Reading a Nanobody Interface, One Edit at a Time

The target is a helix-turn-helix transcriptional regulator from a Chloroflexota bacterium, a member of a family that typically binds DNA. The binder is a nanobody, a single antibody domain that reaches its target mainly through three loops, CDR1, CDR2 and CDR3. Residues are numbered sequentially along each chain shown.

Target sequence: MAGMSGRRRPLTARLEPHAVWERLNRLNMTQNELARLAGISSGYLSQLMTDRRRPGPETRRRLLEVLAAGFDDLFVLEAACEP
Starting binder sequence: QVQLQESGGGLVQAGGSLRLSCAASGNISSIRVMGWYRQAPGKEREFVAGITPYGTAYADSVKGRFTISRDNAKNTVYLQMNSLKPEDTAVYYCAALTSDRIDKYWGQGTQVTVSS

The predicted pose of the binder on its target:
Amino acid sequence: MAGMSGRRRPLTARLEPHAVWERLNRLNMTQNELARLAGISSGYLSQLMTDRRRPGPETRRRLLEVLAAGFDDLFVLEAACEP
Amino acid sequence: QVQLQESGGGLVQAGGSLRLSCAASGNISSIRVMGWYRQAPGKEREFVAGITPYGTAYADSVKGRFTISRDNAKNTVYLQMNSLKPEDTAVYYCAALTSDRIDKYWGQGTQVTVSS
């Protein structure tokens, strides 16, 4: 009976802050400007950059579009960890 | 695959206004971000303004003076530049980021000169 303990956590996508900073430098763009172009608050983007929150599919899509990036350029799939 | 044509540059006195236009053609559906950069002599090209379906962004140096907008029917992006200062003197480049590959697309640039 697989999964009886229920201890496995689903994979989530963590935003890699070094990858974001590298692309912002290449675009000569600030983190706040990225947030505005992606239509998210600067506070929420800050939480994503510090791994306090993980982005859902729509936010991921927007960040990939604004930074002209592929998924593996910006994100790492990880099991969610309790702090 | 994407061509960008700027227009609207010129010479203007400080405090004046100009409106830049950038018409896009070719593989329009691949465009994700459109915007404006500028480059003064001896300086690096800097971000000025950008626009997506989700919002707009401006460099701090132009906030409150410049407005970016887009006419989707014409595939054209505009930069309304008000309260111009001599430090705004630069070549202004339209830029497009696309999903289909890697390269940013640039227009040829249009000169803006602001005299005091």

The structures and effects described here are computed, not measured: they are plausible predictions from a structural model, and no experiment has confirmed them.

The site poses a mixed chemical problem. Greasy target residues, Leu27, Met29, Leu37 and Val66, sit among charged ones, Arg23, Glu33, Arg36, Arg62 and Glu65. A binder has to cover the first group without leaving the second poorly matched. In the starting model, CDR2 does much of this work: Thr52 and Ala57 lie against target Leu37, while Tyr54 covers target Ala38 and Arg62 and hydrogen-bonds to target Glu65. In CDR1, Arg32 meets Glu65 and Val33 meets Val66. Leu97 and Lys104 of CDR3 rest on Leu27, as does framework Tyr37, which also hydrogen-bonds to that residue's backbone. Framework Phe47 covers Met29 and Glu33, and the backbone of Arg45 hydrogen-bonds to Asn28. This starting design is the first current lead, and each trial is compared with the lead of its moment.

1. Now, when it comes to isoleucine 51 to asparagine, tyrosine 54 to alanine and alanine 57 to methionine, all in CDR2, predicted binding to the target gets much worse. The current lead stays. In the lead, Ile51 only grazes target Leu37, Tyr54 covers Ala38 and Arg62 and hydrogen-bonds to Glu65, and Ala57 nestles against Glu33 and Leu37. The variant has no reliably modelled binding arrangement. Alanine cannot replace tyrosine's ring or side-chain hydrogen bond, which may contribute, but the three effects cannot be separated.

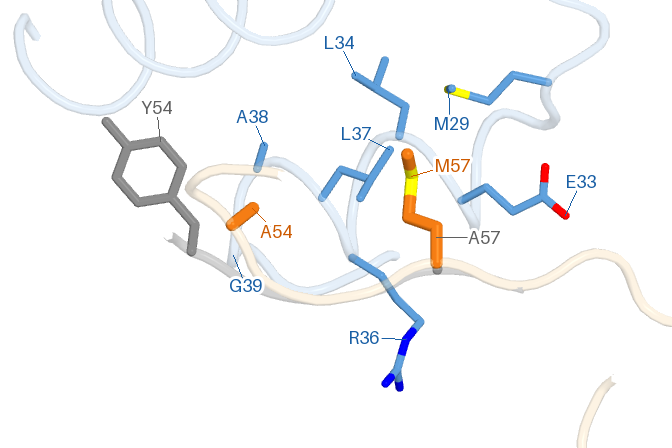
Tyrosine 54 to alanine and alanine 57 to methionine, laid onto the earlier design's pose, near target residues Glu33, Leu37 and Ala38; the old side chains are gray, the new ones orange and the target blue. These views use one predicted model apiece and draw its polar contacts as dashes; only those that persist from model to model count as bonds in the text.

2. Modeling suggests that, upon arginine 32 to leucine, glycine 55 to tyrosine, tyrosine 58 to valine and threonine 98 to valine, the binder loses much of its affinity for the target. The current lead stays. Arg32, in CDR1, lies against target Glu65; Gly55 and Tyr58, in CDR2, make only light contact with Arg36, Leu37 and Glu33; Thr98, in CDR3, brushes Ala68. No trustworthy pose emerges for the variant. Leucine removes a positive charge beside an acidic residue, a possible factor among four edits.

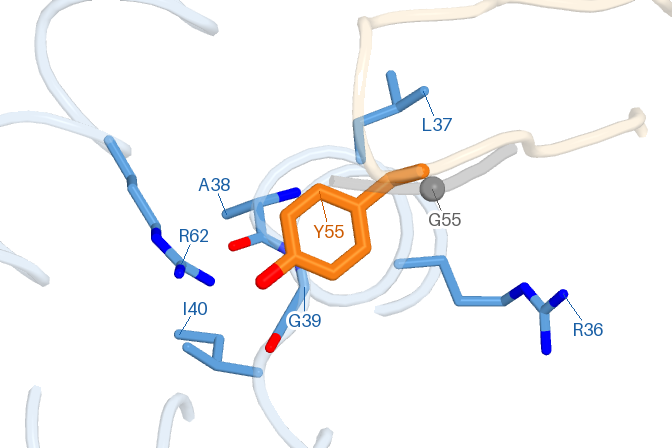
Glycine 55 to tyrosine, laid onto the earlier design's pose, near target residues Arg36, Leu37 and Ala38.

3. Binding to the target under isoleucine 51 to phenylalanine is predicted to be impaired. The current lead stays. This CDR2 residue makes slight contact with target Leu37 both before and after the edit. Elsewhere, the binder's Ile102 in CDR3 gains packing against target Arg23, yet the overall prediction still falls. Phenylalanine is bulkier than isoleucine and may fit less comfortably here, though the contacts alone do not show why.

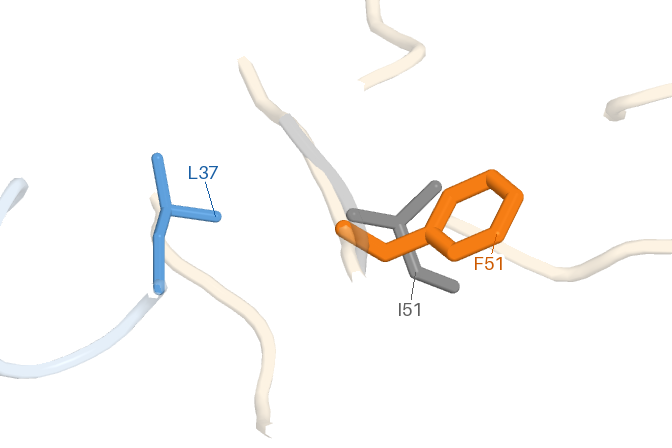
Isoleucine 51 to phenylalanine, near target residue Leu37.

4. It is through isoleucine 51 to leucine, threonine 52 to aspartate and tyrosine 54 to serine that the binder is modified, and its predicted affinity for the target falls sharply. The current lead stays. All three sit in CDR2. Thr52 packs against target Leu37 and its side chain hydrogen-bonds to that residue's backbone; Tyr54 spans Ala38 and Arg62 and bonds to Glu65. The variant's placement on the target is unreliable. Aspartate brings a negative charge to a greasy contact, which probably suits it poorly, but its share of the loss is unknown.

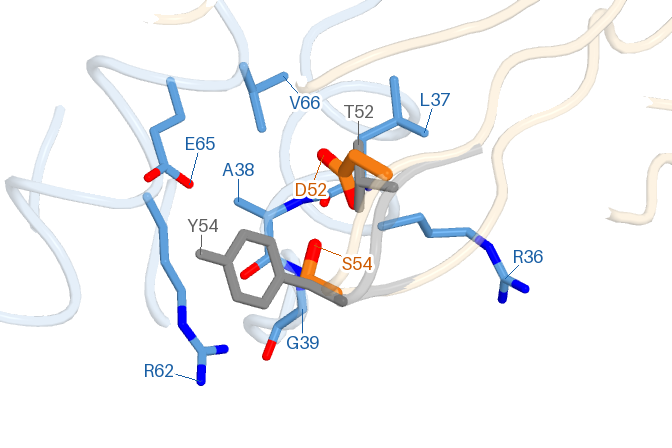
Threonine 52 to aspartate and tyrosine 54 to serine, laid onto the earlier design's pose, near target residues Leu37, Arg62 and Glu65.

5. Now, when it comes to tyrosine 54 to asparagine, alanine 57 to leucine and leucine 97 to glutamine, predicted binding to the target gets much worse. The current lead stays. The first two edits alter CDR2 where it meets target Leu37, Ala38, Arg62, Glu33 and Glu65; the third alters CDR3, where Leu97 rests on Leu27. The model cannot settle on a pose. Glutamine is polar where leucine met leucine, a likely mismatch, though the other edits could matter as much.

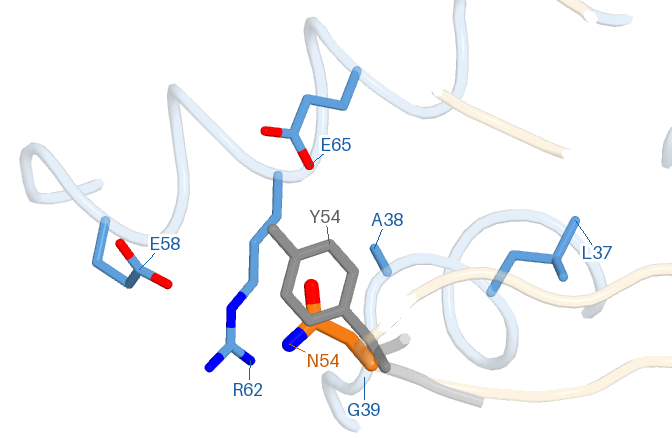
Tyrosine 54 to asparagine, near target residues Ala38, Arg62 and Glu65.

6. Modeling suggests that, upon arginine 32 to glycine, glycine 55 to alanine, threonine 56 to tyrosine and alanine 57 to glutamate, the binder loses much of its affinity for the target. The current lead stays. Arg32 lies against target Glu65, Gly55 lightly touches Arg36 and Leu37, the backbone of Thr56 hydrogen-bonds to Arg36, and Ala57 packs on Glu33 and Leu37. None of these contacts can be traced confidently in the variant. Glutamate at 57 would set a negative charge near target Glu33, a plausible source of repulsion within a mixed set.

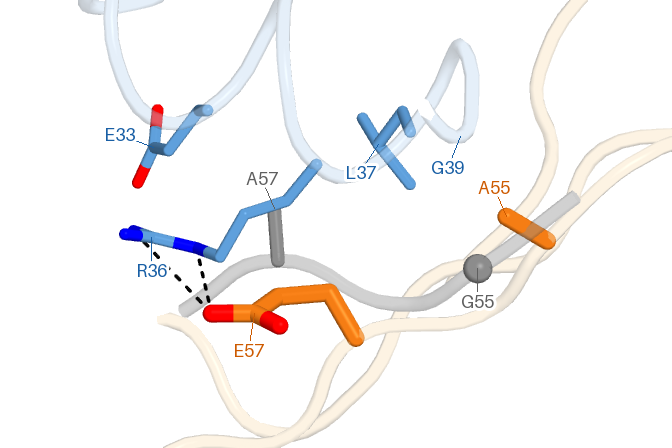
Glycine 55 to alanine and alanine 57 to glutamate, near target residues Glu33, Arg36 and Leu37.

7. Binding to the target under alanine 57 to tryptophan is predicted to be badly impaired. The current lead stays. Here a single CDR2 edit acts alone. Ala57 packs closely on target Glu33 and Leu37, and with tryptophan the model finds no dependable binding arrangement. The simplest inference is size: a small side chain sits snugly at this spot, and a very large one probably does not fit.

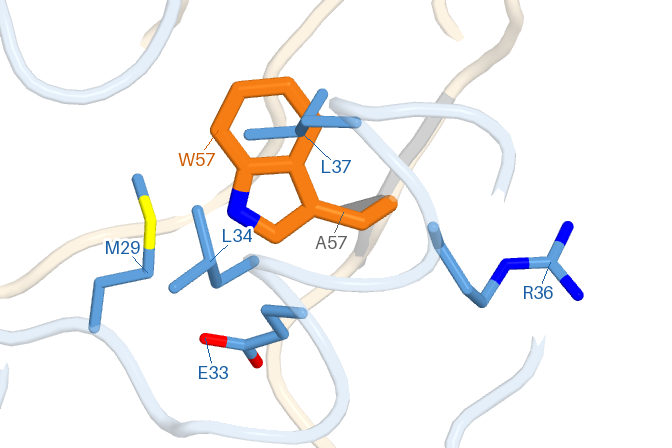
Alanine 57 to tryptophan, laid onto the earlier design's pose, near target residues Glu33, Arg36 and Leu37.

8. It is through threonine 56 to arginine, alanine 57 to leucine, tyrosine 58 to valine and leucine 97 to methionine that the binder is modified, and its predicted affinity for the target falls sharply. The current lead stays. The first three edits are neighbors in CDR2, facing target Arg36, Glu33 and Leu37; Leu97, in CDR3, packs on Leu27. The variant's pose is too uncertain to read. Arginine at 56 would place positive charge near target Arg36, which may be unfavorable, but no single edit can be blamed.

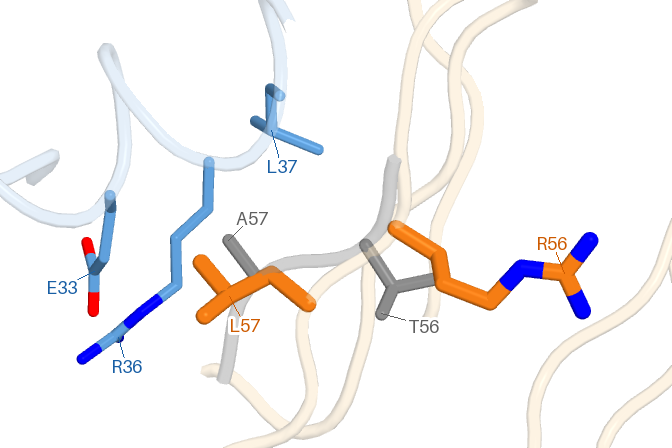
Threonine 56 to arginine and alanine 57 to leucine, near target residues Glu33, Arg36 and Leu37.

9. Now, when it comes to threonine 52 to lysine, predicted binding to the target gets much worse. The current lead stays. This CDR2 edit also stands alone. Threonine's side chain hydrogen-bonds to the backbone of target Leu37 and packs against the same residue; with lysine, no credible pose remains. Lysine is longer and charged, so it probably cannot take threonine's place against a greasy leucine.

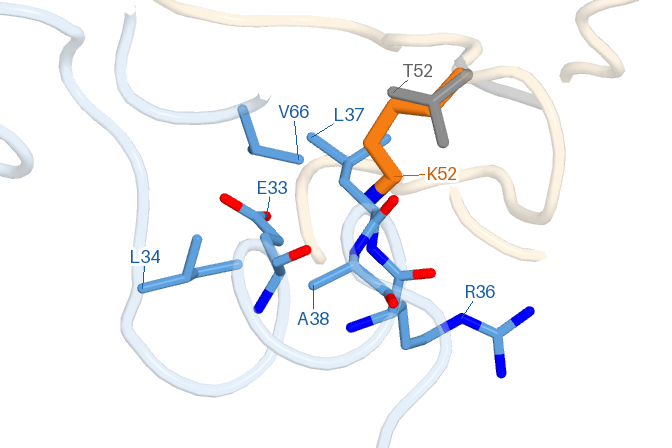
Threonine 52 to lysine, laid onto the earlier design's pose, near target residues Glu33, Arg36 and Leu37.

10. Modeling suggests that, upon threonine 98 to serine, the binder gains affinity for the target. The variant becomes the current lead. This CDR3 residue grazes target Ala68 before and after. The changes lie in CDR1: Arg32 now forms a salt bridge with target Glu65, while Val33 loses its packing on Val66. The new pairing of opposite charges may help, but with one contact traded for another, the reason remains unsettled.

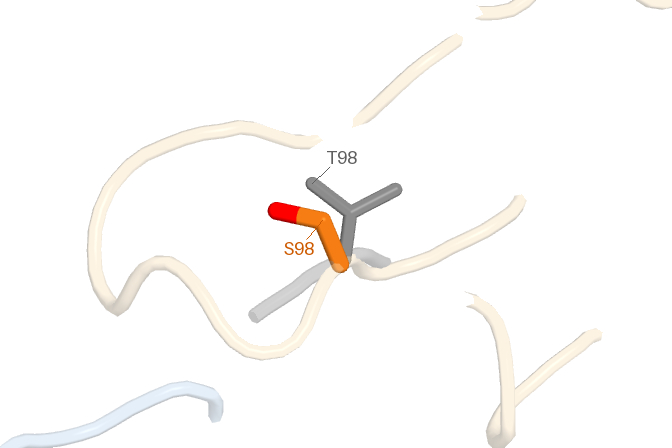
Threonine 98 to serine, with no target residue close enough to be drawn.

11. Binding to the target under isoleucine 51 to leucine, alanine 57 to tryptophan and leucine 97 to tryptophan is predicted to be badly impaired. The current lead stays. In CDR2, Ile51 lightly touches target Leu37 and Ala57 packs on Glu33 and Leu37; in CDR3, Leu97 packs on Leu27 and Ala68. The variant yields no pose worth interpreting. Tryptophan at 57 was damaging by itself in an earlier background, so its bulk is a likely contributor, leaving the other two edits unresolved.

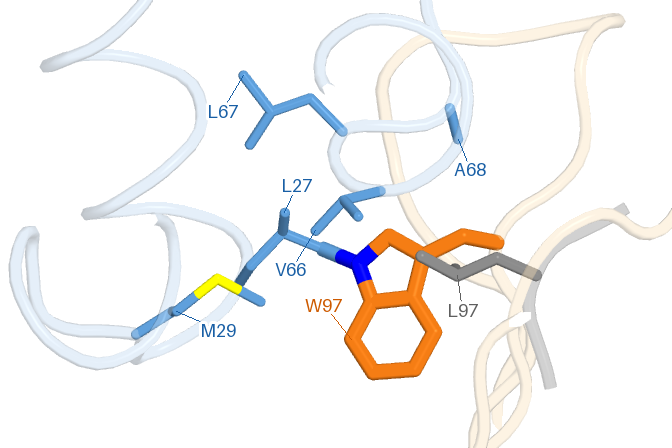
Leucine 97 to tryptophan, near target residues Leu27, Val66 and Ala68.

12. It is through tyrosine 54 to arginine, alanine 59 to valine, aspartate 100 to alanine and isoleucine 102 to histidine that the binder is modified, and its predicted affinity for the target falls. The current lead stays. At 54, arginine keeps packing on target Ala38 and Arg62 and gains a salt bridge with Glu58, but loses the hydrogen bond to Glu65 and brings its positive charge close to Arg62. Residue 59 still only grazes Glu33, and 100 has no steady contact. His102 gains packing on Ala68 and Ala69 and a hydrogen bond to the backbone of Gly70. These gains do not rescue the variant; like charges near Arg62 may be part of the cost.

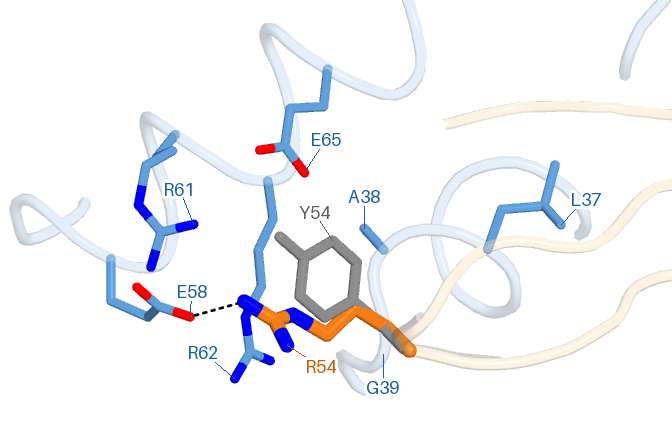
Tyrosine 54 to arginine, near target residues Ala38, Glu58, Arg62 and Glu65.

13. Now, when it comes to threonine 56 to proline, predicted binding to the target gets much worse. The current lead stays. In this lead, Thr56 of CDR2 only skims target Arg36 and Leu37, so little direct contact is at stake, yet the variant has no reliable pose. Proline restricts the backbone, and it may disturb the loop that also carries Thr52, Tyr54 and Ala57.

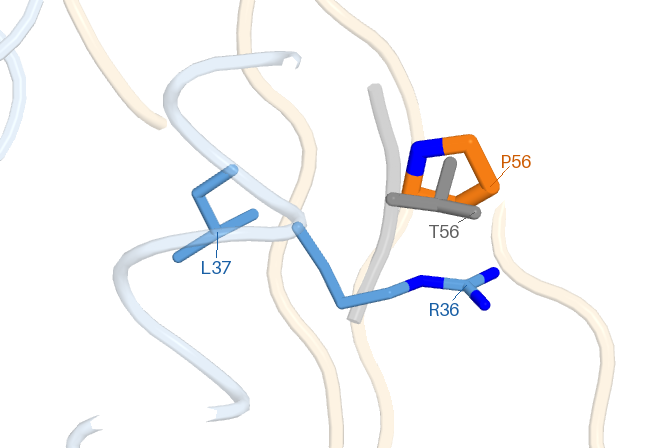
Threonine 56 to proline, laid onto the earlier design's pose, near target residues Arg36 and Leu37.

14. Modeling suggests that, upon arginine 32 to valine, tyrosine 54 to phenylalanine, alanine 57 to threonine and leucine 97 to alanine, the binder loses much of its affinity for the target. The current lead stays. The lead has Arg32 in a salt bridge with target Glu65, Tyr54 hydrogen-bonded to Glu65, Ala57 against Glu33 and Leu37, and Leu97 against Leu27 and Ala68. The variant's contacts cannot be modelled with confidence. Valine cannot form the salt bridge and phenylalanine lacks tyrosine's hydroxyl, so weaker matching to Glu65 is a reasonable, unisolated explanation.

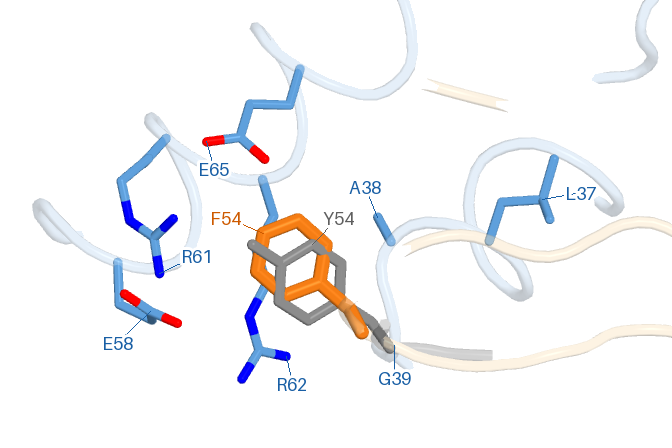
Tyrosine 54 to phenylalanine, near target residues Ala38, Arg62 and Glu65.

15. Binding to the target under serine 99 to alanine, aspartate 100 to serine and lysine 104 to proline is predicted to be improved. The variant becomes the current lead. All three edits lie in CDR3. Ala99 now lightly touches target Ala68, residue 100 still has no steady contact, and Pro104 touches Leu27 less than lysine did. Val33, in CDR1, regains its packing on Val66. That greasy pairing may help, but the contacts do not reveal which edit matters.

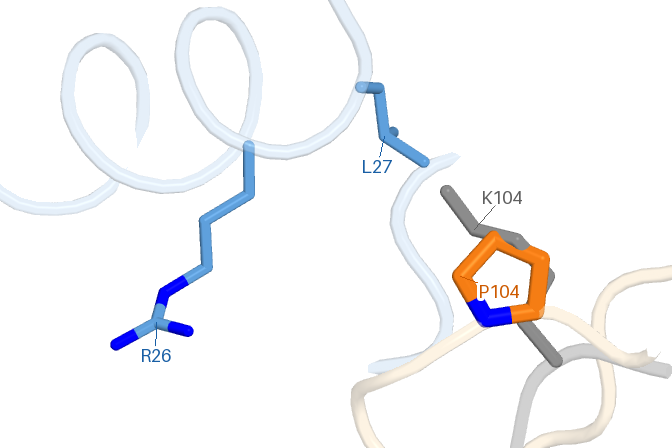
Lysine 104 to proline, near target residues Arg26 and Leu27.

16. It is through tyrosine 54 to lysine, serine 98 to glutamine and proline 104 to leucine that the binder is modified, and its predicted affinity for the target falls sharply. The current lead stays. Lys54 still packs on target Arg62 but sets a like charge beside it, and it loses both the packing on Ala38 and the link to Glu65. Gln98 grazes Ala68 as serine did, while Leu104 gains packing on Leu27. That extra greasy contact does not offset the loss, in which charge repulsion at 54 probably plays a part.

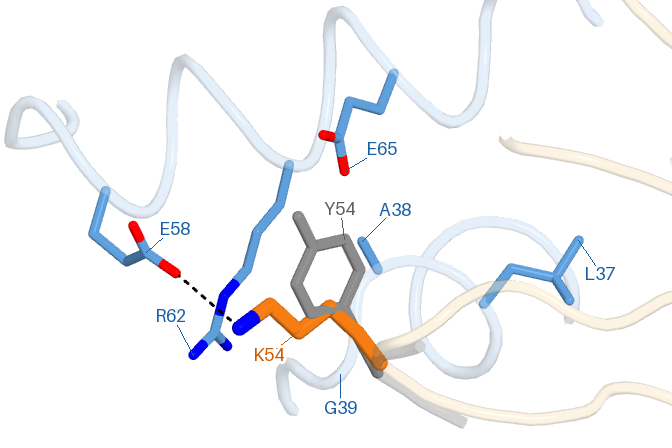
Tyrosine 54 to lysine, near target residues Ala38, Arg62 and Glu65.

17. Now, when it comes to proline 53 to valine, tyrosine 58 to histidine, serine 98 to threonine and serine 100 to leucine, predicted binding to the target gets better. The variant becomes the current lead. Residues 53 and 100 have no steady target contact before or after; His58 still grazes target Glu33, and Thr98, back to its original identity, still grazes Ala68. Elsewhere, the backbone of Ile102 gains a hydrogen bond to Arg23, while Arg32 loses its salt bridge with Glu65. The new bond may help, but the direct contacts of the edited residues do not explain the gain.

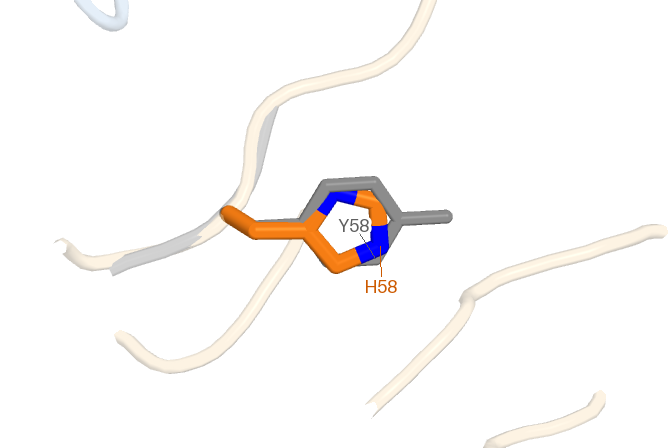
Tyrosine 58 to histidine, with no target residue close enough to be drawn.

The last lead is the best design overall, with predicted binding far better than the start. It differs from the starting binder by valine 53, histidine 58, alanine 99, leucine 100 and proline 104.

Final binder sequence: QVQLQESGGGLVQAGGSLRLSCAASGNISSIRVMGWYRQAPGKEREFVAGITVYGTAHADSVKGRFTISRDNAKNTVYLQMNSLKPEDTAVYYCAALTALRIDPYWGQGTQVTVSS

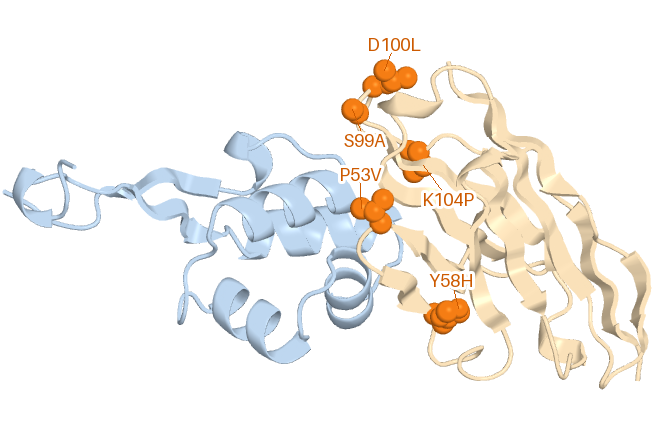
The whole final complex, with the target in pale blue, the binder in pale orange and the side chains that differ from the start as orange spheres.

What does this target want from a binder? The predictions favor keeping the core of CDR2. At 57, they favor a small alanine against Glu33 and Leu37: tryptophan fails alone, and every larger residue tried in combination fails too. At 52, they favor threonine, short and able to hydrogen-bond to the backbone of Leu37; lysine fails alone, and aspartate fails in company. At 54, they favor tyrosine, which combines an aromatic surface for Ala38 and Arg62 with a hydrogen bond to Glu65. Every replacement there accompanies a loss, though none was tested alone; positive charge near Arg62 looks especially doubtful. Proline at 56 and phenylalanine at 51 are best avoided.

Around that core, greasy Leu97 suits Leu27, and Val33 suits Val66. Arg32 suits acidic Glu65, although a formal salt bridge is not essential, since the final model lacks one. Replacements at 32 and 97 were tried only in groups, so their individual costs remain open. Tyr37, Arg45 and Phe47 hold steady framework contacts but were never varied.

The improvements come from edits at the edge of the interface, at 53, 58 and along CDR3, where direct contacts are light or absent. The predictions therefore favor preserving the well-packed center and exploring its margins, while remembering that an added contact, as at 102 or 104, does not guarantee a better binder.